Scientist: The target is the excreted virulence factor EspC (type VII ESX diderm) from Actinomycetes.

Target sequence: MKELTVITDSLRDEAHKWLTLSDRVAAIKTATEQLTLDASAFFVGDCTTAVHAKAYRDFHSFMVTIFTGAVTEFEQVGGALRHIADEYDRADEVISLDLNKIYSA

Starting nanobody, numbered sequentially: QVQLVESGGGLVQVGGSLRLSCVVSGSDFSLSIVGWYRQAPGKRREMVADIRANGATNYAGSVKGRFTISRDNAKKTSYLQMNNVKPEDTGVYYCRLFDWDAYWGQGTQVTVSS

This is the structural model for those sequences.
């Protein structure tokens, strides 16, 4: 009873850490999406402007992809842990009712 | 230093409504998860509801449809709207903030009378 409650609280706390991390990475992803640069930001007085702009766009797209994946993975881990904690809470309630029934009868 | 202050508790009649508030200071409230827990005498503390930074909510089955959690990031405040209260809702209600660490408020008593 007491040990099951501690396990459930620990799982819920861990779930919330993962979900918080997901939400924070989602904010970073959004900020990254706002950091677009046009070709004029890469003017160096020669023909390399288009090459630098393309390299930045490729890297920017890659970073957005990585952050999107992290948001999803952290969400999935946190969601799974929360589901397990919820299942333990439900099971503990059933066990407590059975014990009360036994001792009351 | 993170501080959580609950308010709005008190006596309410069965079927009535009550709104609890939790004011948070000393944290980045807008990126944290806020939860409400309750503890009746002789029972374990149980989750009632939580709300993520993105606004997604989660409720215990026993309060779903009757309670509504919300947050106001500008005021660093979470609310728990309790409608159609029942005697089993009696207990001390705690606000909990989930950042990298978890923090508890001091609790506010809710008593449902018939």
């Amino acid at each position: 009873m007491k040990e099951l409650t501690v396990i459930t609280d620990s799982l819920r706390d861990e779930a919330h850490k993962w979900l918080t991390l997901s939400d924070r990475v989602a904010a970073i992803k959004t900020a990254t999406e706002q950091l677009t640069l046009d070709a004029s930001a890469f003017f160096v007085g020669d023909c390399t402007t288009a090459v630098h702009a393309k390299a930045y766009r490729d890297f920017h797209s890659f970073m957005v992809t990585i952050f999107t994946g992290a948001v999803t993975e952290f969400e999935q881990v946190g969601g799974a842990l929360r589901h397990i904690a919820d299942e333990y809470d439900r099971a503990d309630e059933v066990i407590s009712l059975d014990l009360n029934k036994i001792y009351s009868a | 230093q993170v501080q959580l202050v609950e308010s709005g508790g008190g006596l309410v009649q069965v079927g009535g409504s009550l709104r609890l508030s939790c004011v948070v200071s000393g944290s980045d409230f807008s990126l944290s998860i806020v939860g409400w827990y309750r503890q009746a005498p002789g029972k374990r503390r149980e989750m009632v509801a939580d709300i993520r930074a993105n606004g997604a909510t989660n409720y215990a089955g026993s309060v779903k449809g009757r309670f509504t959690i919300s947050r106001d990031n500008a005021k660093k405040t979470s609310y728990l709207q309790m409608n159609n209260v029942k005697p089993e809702d009696t207990g001390v209600y705690y606000c909990r903030l989930f950042d990298w660490d978890a923090y508890w408020g001091q609790g506010t008593q809710v008593t449902v009378s018939s």

All structures and binding effects here are predicted from computer models rather than measured.

The first step is W100I, in the binder's CDR3, where tryptophan rests against the target's L21. Does it give better predicted affinity than the starting design, our reference?

Colleague: No, about equal. Isoleucine only grazes the target's R24, so the tryptophan's contact seems dispensable. We keep W100.

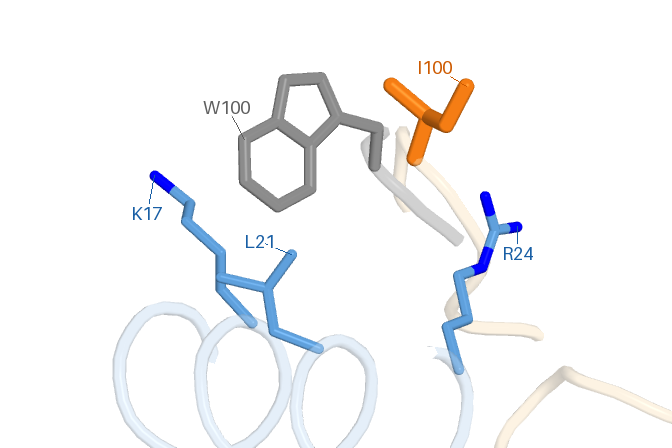
W100I near target K17, L21 and R24, with the old side chain gray, the new one orange and target residues blue. Throughout, dashed lines are the polar contacts of just the one model drawn; the text follows the consensus of the predictions, so the two can differ.

Scientist: In CDR2, R52 touches the target's L19 and forms salt bridges with D23 and E75, close to the like-charged R82. Binder A53 touches D23. Do R52N and A53H together reduce the modelled hold?

Colleague: Yes, greatly. No reliable binding arrangement emerges. Losing the salt bridges could explain it, though the substitutions aren't separated.

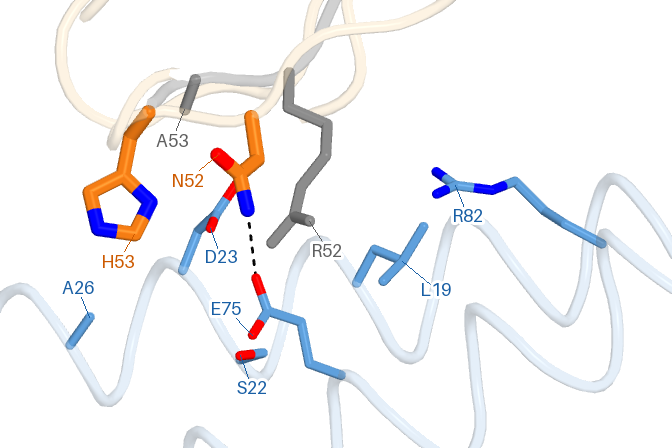
R52N and A53H near target L19, D23 and E75.

Scientist: Is A53I alone, at that D23 contact, a predicted gain or loss?

Colleague: Seemingly a wash. Isoleucine touches D23 and adds a backbone hydrogen bond to it, but framework contacts with target T5 and R12 disappear, perhaps offsetting that.

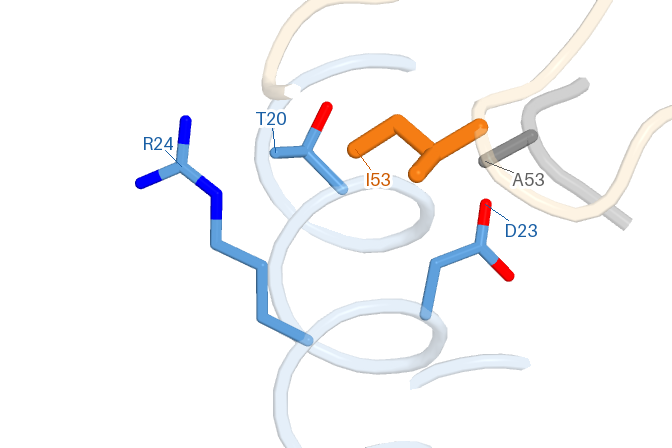
A53I near target T20, D23 and R24.

Scientist: CDR3's D99 forms a salt bridge with target R24. Does D99S hurt or help predicted binding?

Colleague: Neither. Serine just brushes K17 and R24, which suggests that this bridge contributes little.

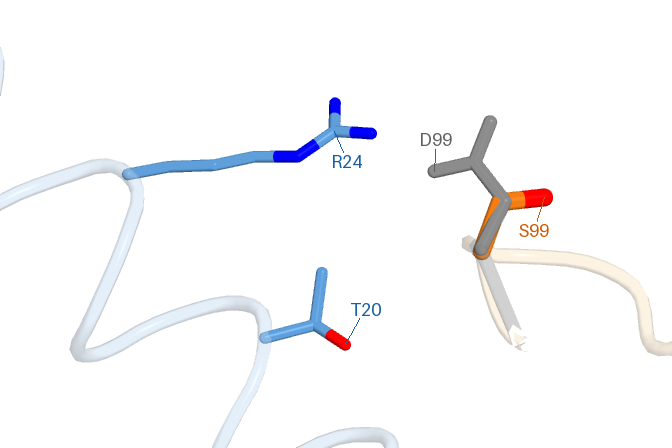
D99S near target T20 and R24.

Scientist: Does R52V, replacing the arginine that bridges D23 and E75, give better computed affinity?

Colleague: No, far poorer, with no dependable placement on the target. This isolates position 52: short, uncharged valine presumably cannot replace an arginine that reaches two carboxylates.

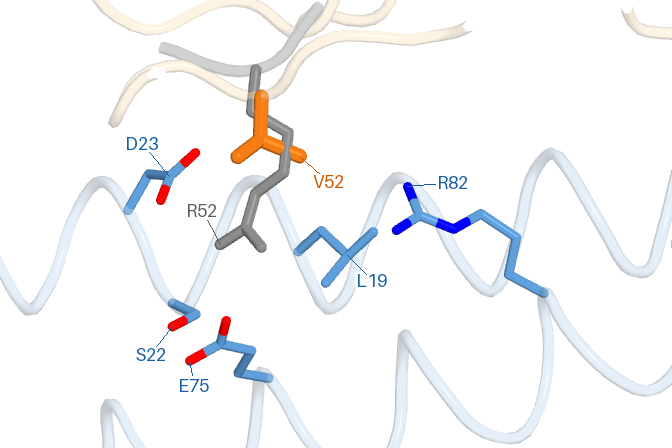
R52V near target L19, D23 and E75.

Scientist: CDR2's N58 lies against target R82. Does N58W, combined with R52W at the salt bridges, weaken the predicted hold?

Colleague: Yes, severely, and the binding geometry becomes uncertain. Losing the arginine may be enough, so N58W can't be judged separately.

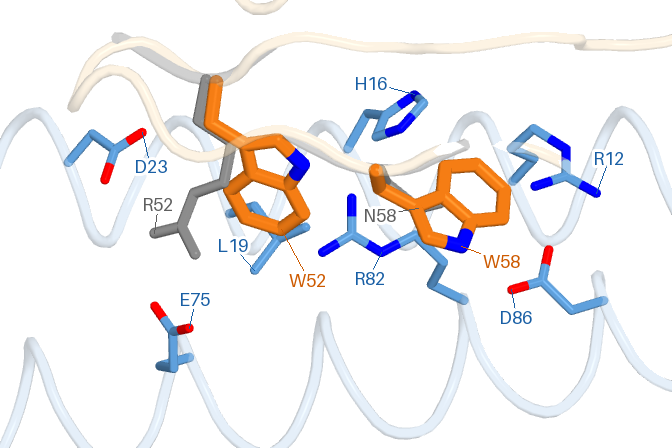
R52W and N58W laid onto the earlier design's pose, near target D23, E75 and R82.

Scientist: F98 in CDR3 leans on target H16. Is F98R a gain or a loss in the model?

Colleague: Apparently neither. Arginine keeps the H16 contact and forms a salt bridge with D13, but also meets the positive K17. That repulsion and contacts lost elsewhere may cancel the benefit.

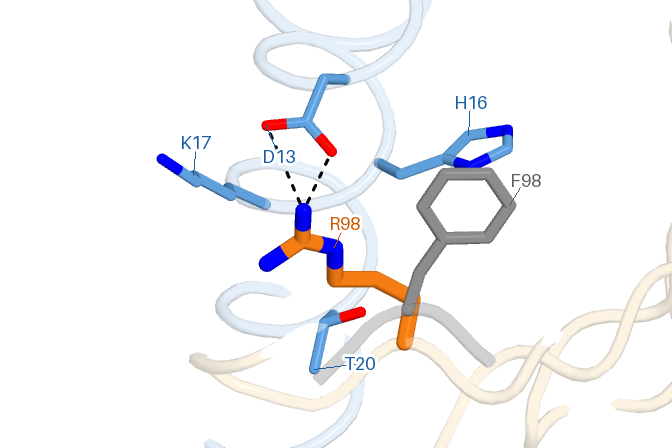
F98R near target D13, H16 and K17.

Scientist: CDR2's D50 hydrogen-bonds to target H16 and pairs with R82, while R52 pairs with D23 and E75. Do D50N and R52Y together hurt or help?

Colleague: They hurt predicted binding badly, leaving no credible complex. Both charges go, probably spoiling the match with the target's oppositely charged residues.

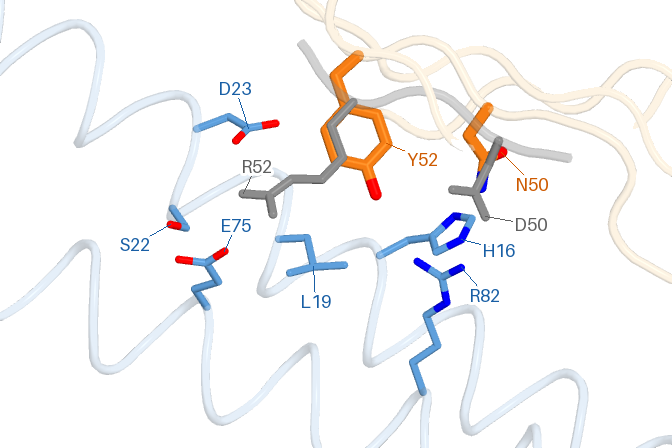
D50N and R52Y near target H16, D23, E75 and R82.

Scientist: Next are N58H, at the R82 contact, and F98V, at the H16 contact. Is the expected affinity better?

Colleague: Yes, better, and this becomes the reference. H58 stays against R82 and hydrogen-bonds to target D86. V98 keeps H16 and makes a backbone hydrogen bond to T20. The added bonds may explain it, but neither substitution can take sole credit.

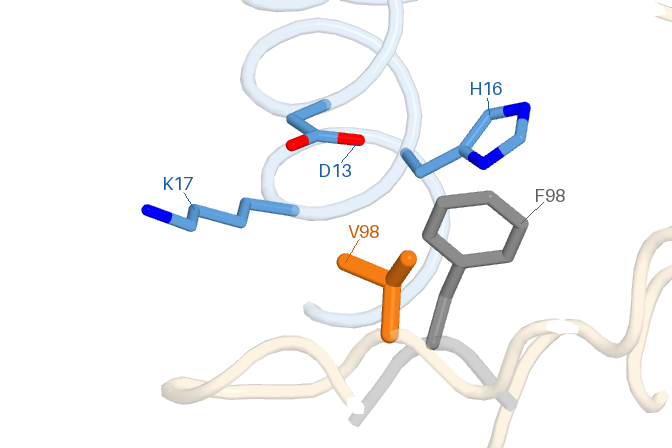
F98V near target D13, H16 and K17.

Scientist: R52 still bridges D23 and E75, and A53 sits at D23. Do R52I and A53L loosen the modelled hold?

Colleague: Yes, drastically, with no trustworthy docking. Since position 53 tolerated isoleucine earlier, the missing arginine is the likelier cause.

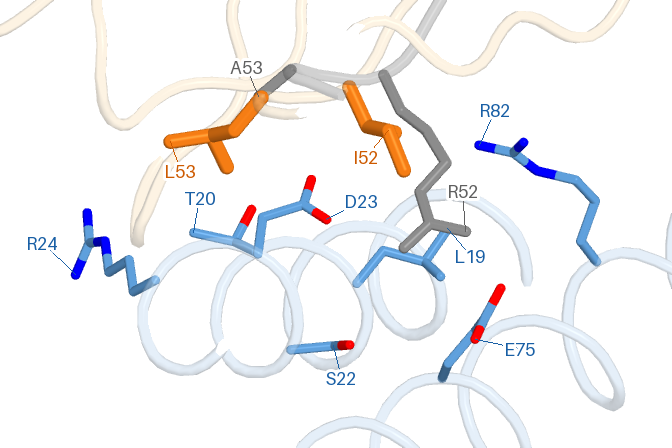
R52I and A53L near target L19, D23 and E75.

Scientist: And R52Y by itself, at the same L19, D23 and E75 contacts: gain or loss?

Colleague: A large predicted loss, again without a settled arrangement, even with D50 intact. Tyrosine offers bulk and a hydroxyl, but this acidic patch appears to need positive charge.

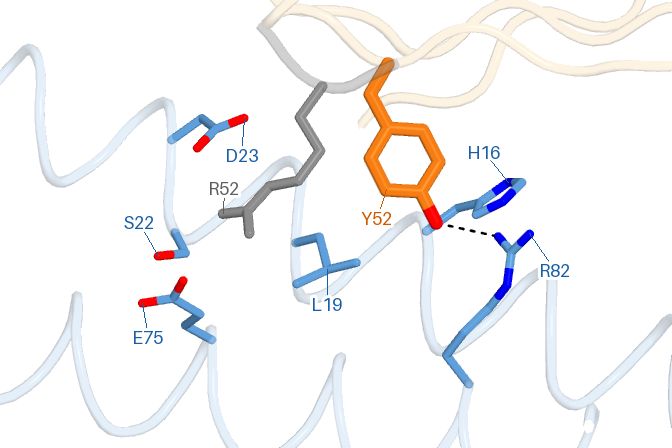
R52Y near target L19, D23 and E75.

Scientist: I33 in CDR1 touches target H16 and L19. Does I33L hurt or help predicted binding?

Colleague: It helps, and we carry it forward. Leucine keeps only H16, but binder residues 52 to 54 all gain contacts with D23. Moving the side chain's branch point may let CDR2 settle closer.

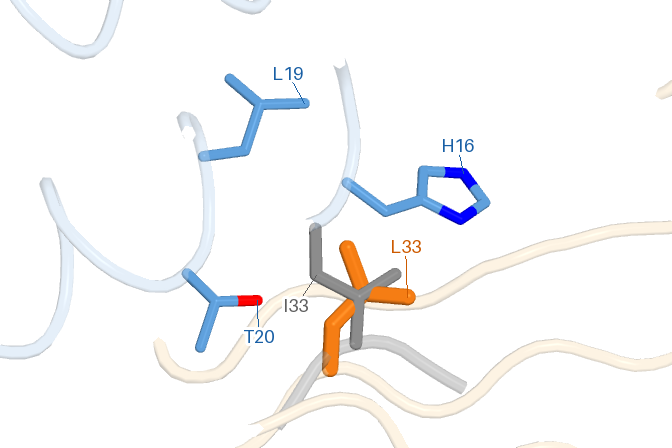
I33L near target H16, L19 and T20.

Scientist: CDR1's L31 rests on target R24. Does L31D give better computed affinity than the reference?

Colleague: No, about equal, so L31 stays. Aspartate keeps the contact, with a salt bridge and a backbone hydrogen bond to R24. The cost of shedding water from the charges may offset their attraction.

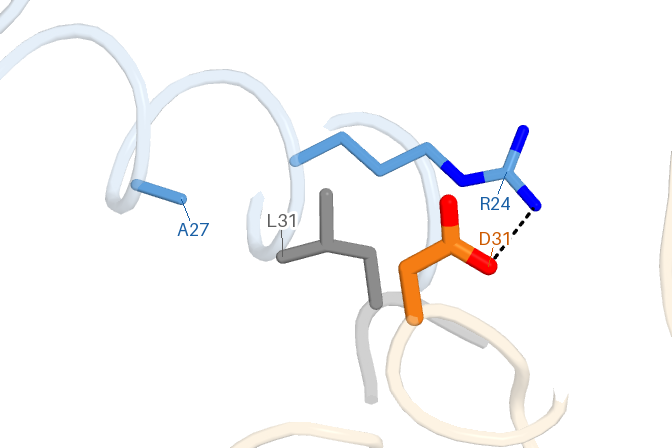
L31D near target R24 and A27.

Scientist: D50 engages H16 and R82, and H58 engages R82 and D86. Do D50Q and H58E reduce the predicted hold?

Colleague: Yes, it is reduced. Q50 still hydrogen-bonds to H16, and E58 takes over the salt bridge with R82, but the D86 bond is gone. Moving the negative charge seems a poor trade, though either substitution could be responsible.

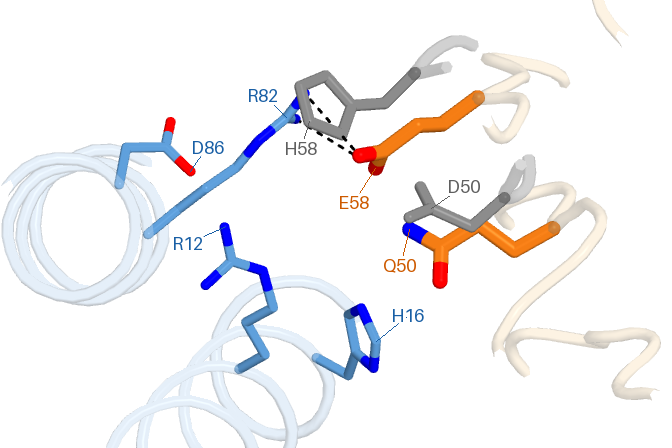
D50Q and H58E near target H16, R82 and D86.

Scientist: In this reference, D99 only skims target T20 and R24. Is D99Q a modelled gain or loss?

Colleague: Seemingly neither. Glutamine just grazes T20. As with serine, the position looks peripheral.

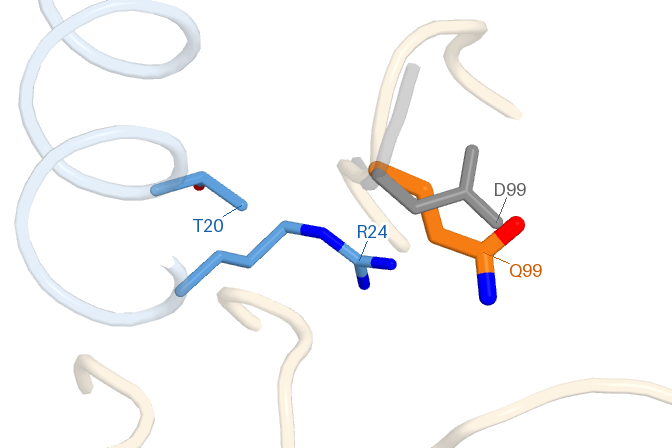
D99Q near target T20 and R24.

Scientist: L33 lies against H16, and H58 against R82 with its bond to D86. Do L33N and H58W hurt or help?

Colleague: They hurt predicted binding heavily, and no convincing complex forms. Asparagine removes a hydrophobic contact, while tryptophan could crowd R82 and D86. Either might be the cause.

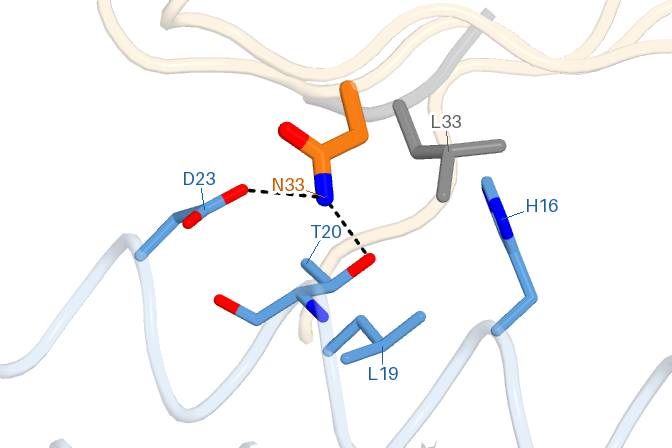
L33N near target H16, L19 and T20.

Scientist: D101 in CDR3 has no steady contact with the target. Does D101P give better predicted affinity?

Colleague: Yes, and it becomes the reference. Proline makes no steady contact either, but CDR1 gains hydrogen bonds: the L31 backbone and S32 to target R24, and the L33 backbone to T20. Proline may restrain CDR3 and so help position the neighbouring loop.

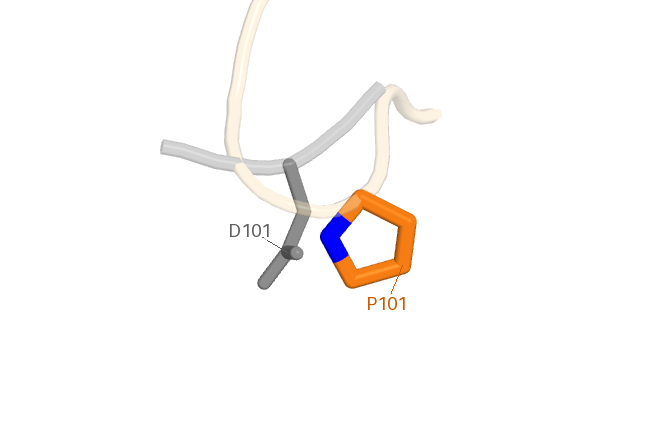
D101P, with no target residue close enough to be drawn.

Scientist: L33 now touches H16 and bonds to T20 through its backbone. Does L33Y weaken the expected hold?

Colleague: Yes, greatly. Tyrosine hydrogen-bonds to H16 and touches both H16 and L19, while the backbone bond to T20 goes, as do the D50 packing against H16 and the V98 contact with T20. The ring may crowd its neighbours, but the contacts don't fully explain so large a drop.

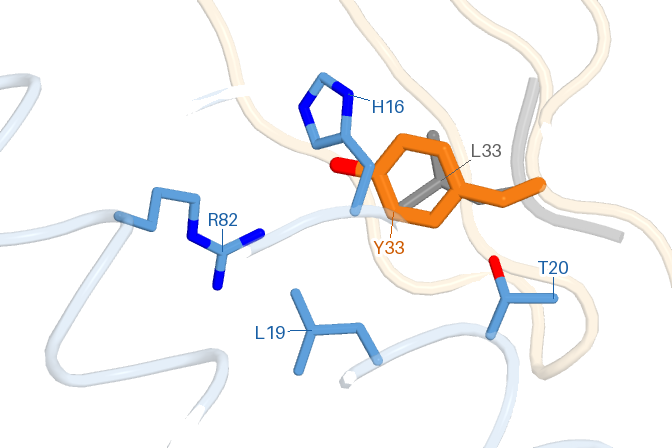
L33Y near target H16, L19 and T20.

Scientist: Which design is best overall?

Colleague: The one carrying I33L, N58H, F98V and D101P. It is predicted to bind far better than the start, with a confidently modelled interface.

Final sequence: QVQLVESGGGLVQVGGSLRLSCVVSGSDFSLSLVGWYRQAPGKRREMVADIRANGATHYAGSVKGRFTISRDNAKKTSYLQMNNVKPEDTGVYYCRLVDWPAYWGQGTQVTVSS

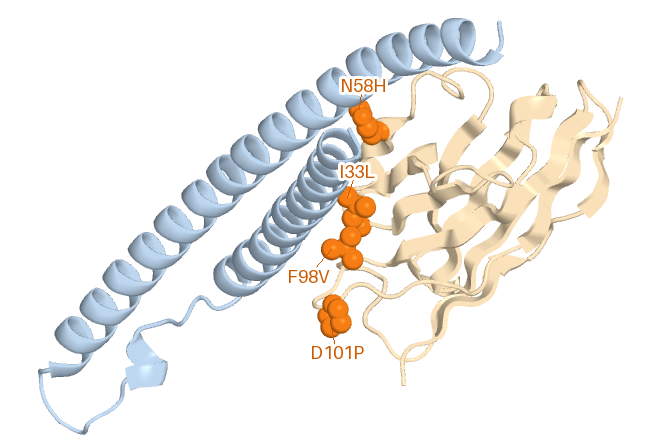
The final complex, with the target pale blue, the binder pale orange and side chains that differ from the start as orange spheres.

Scientist: What does this target want from a binder?

Colleague: The predictions favor, above all, arginine at binder position 52, lying against the target's L19 and pairing with D23 and E75. Every variant lacking it fared far worse.

Around target H16, they favor aspartate at 50, which also pairs with R82, and modest hydrophobic side chains: leucine at 33 and valine at 98. That valine was favored together with histidine at 58, which reaches R82 and D86. Proline at 101 seems to help indirectly, supporting CDR1's hydrogen bonds to T20 and R24. Binder R96 and R44 also form salt bridges with target D13 and D89, but neither was varied.

Positions 31, 53, 99 and 100 tolerated the single substitutions tried, and new salt bridges from 31 or 98 brought no predicted gain. The models argue against an uncharged residue at 52, tyrosine at 33, and shifting the negative charge from 50 to 58.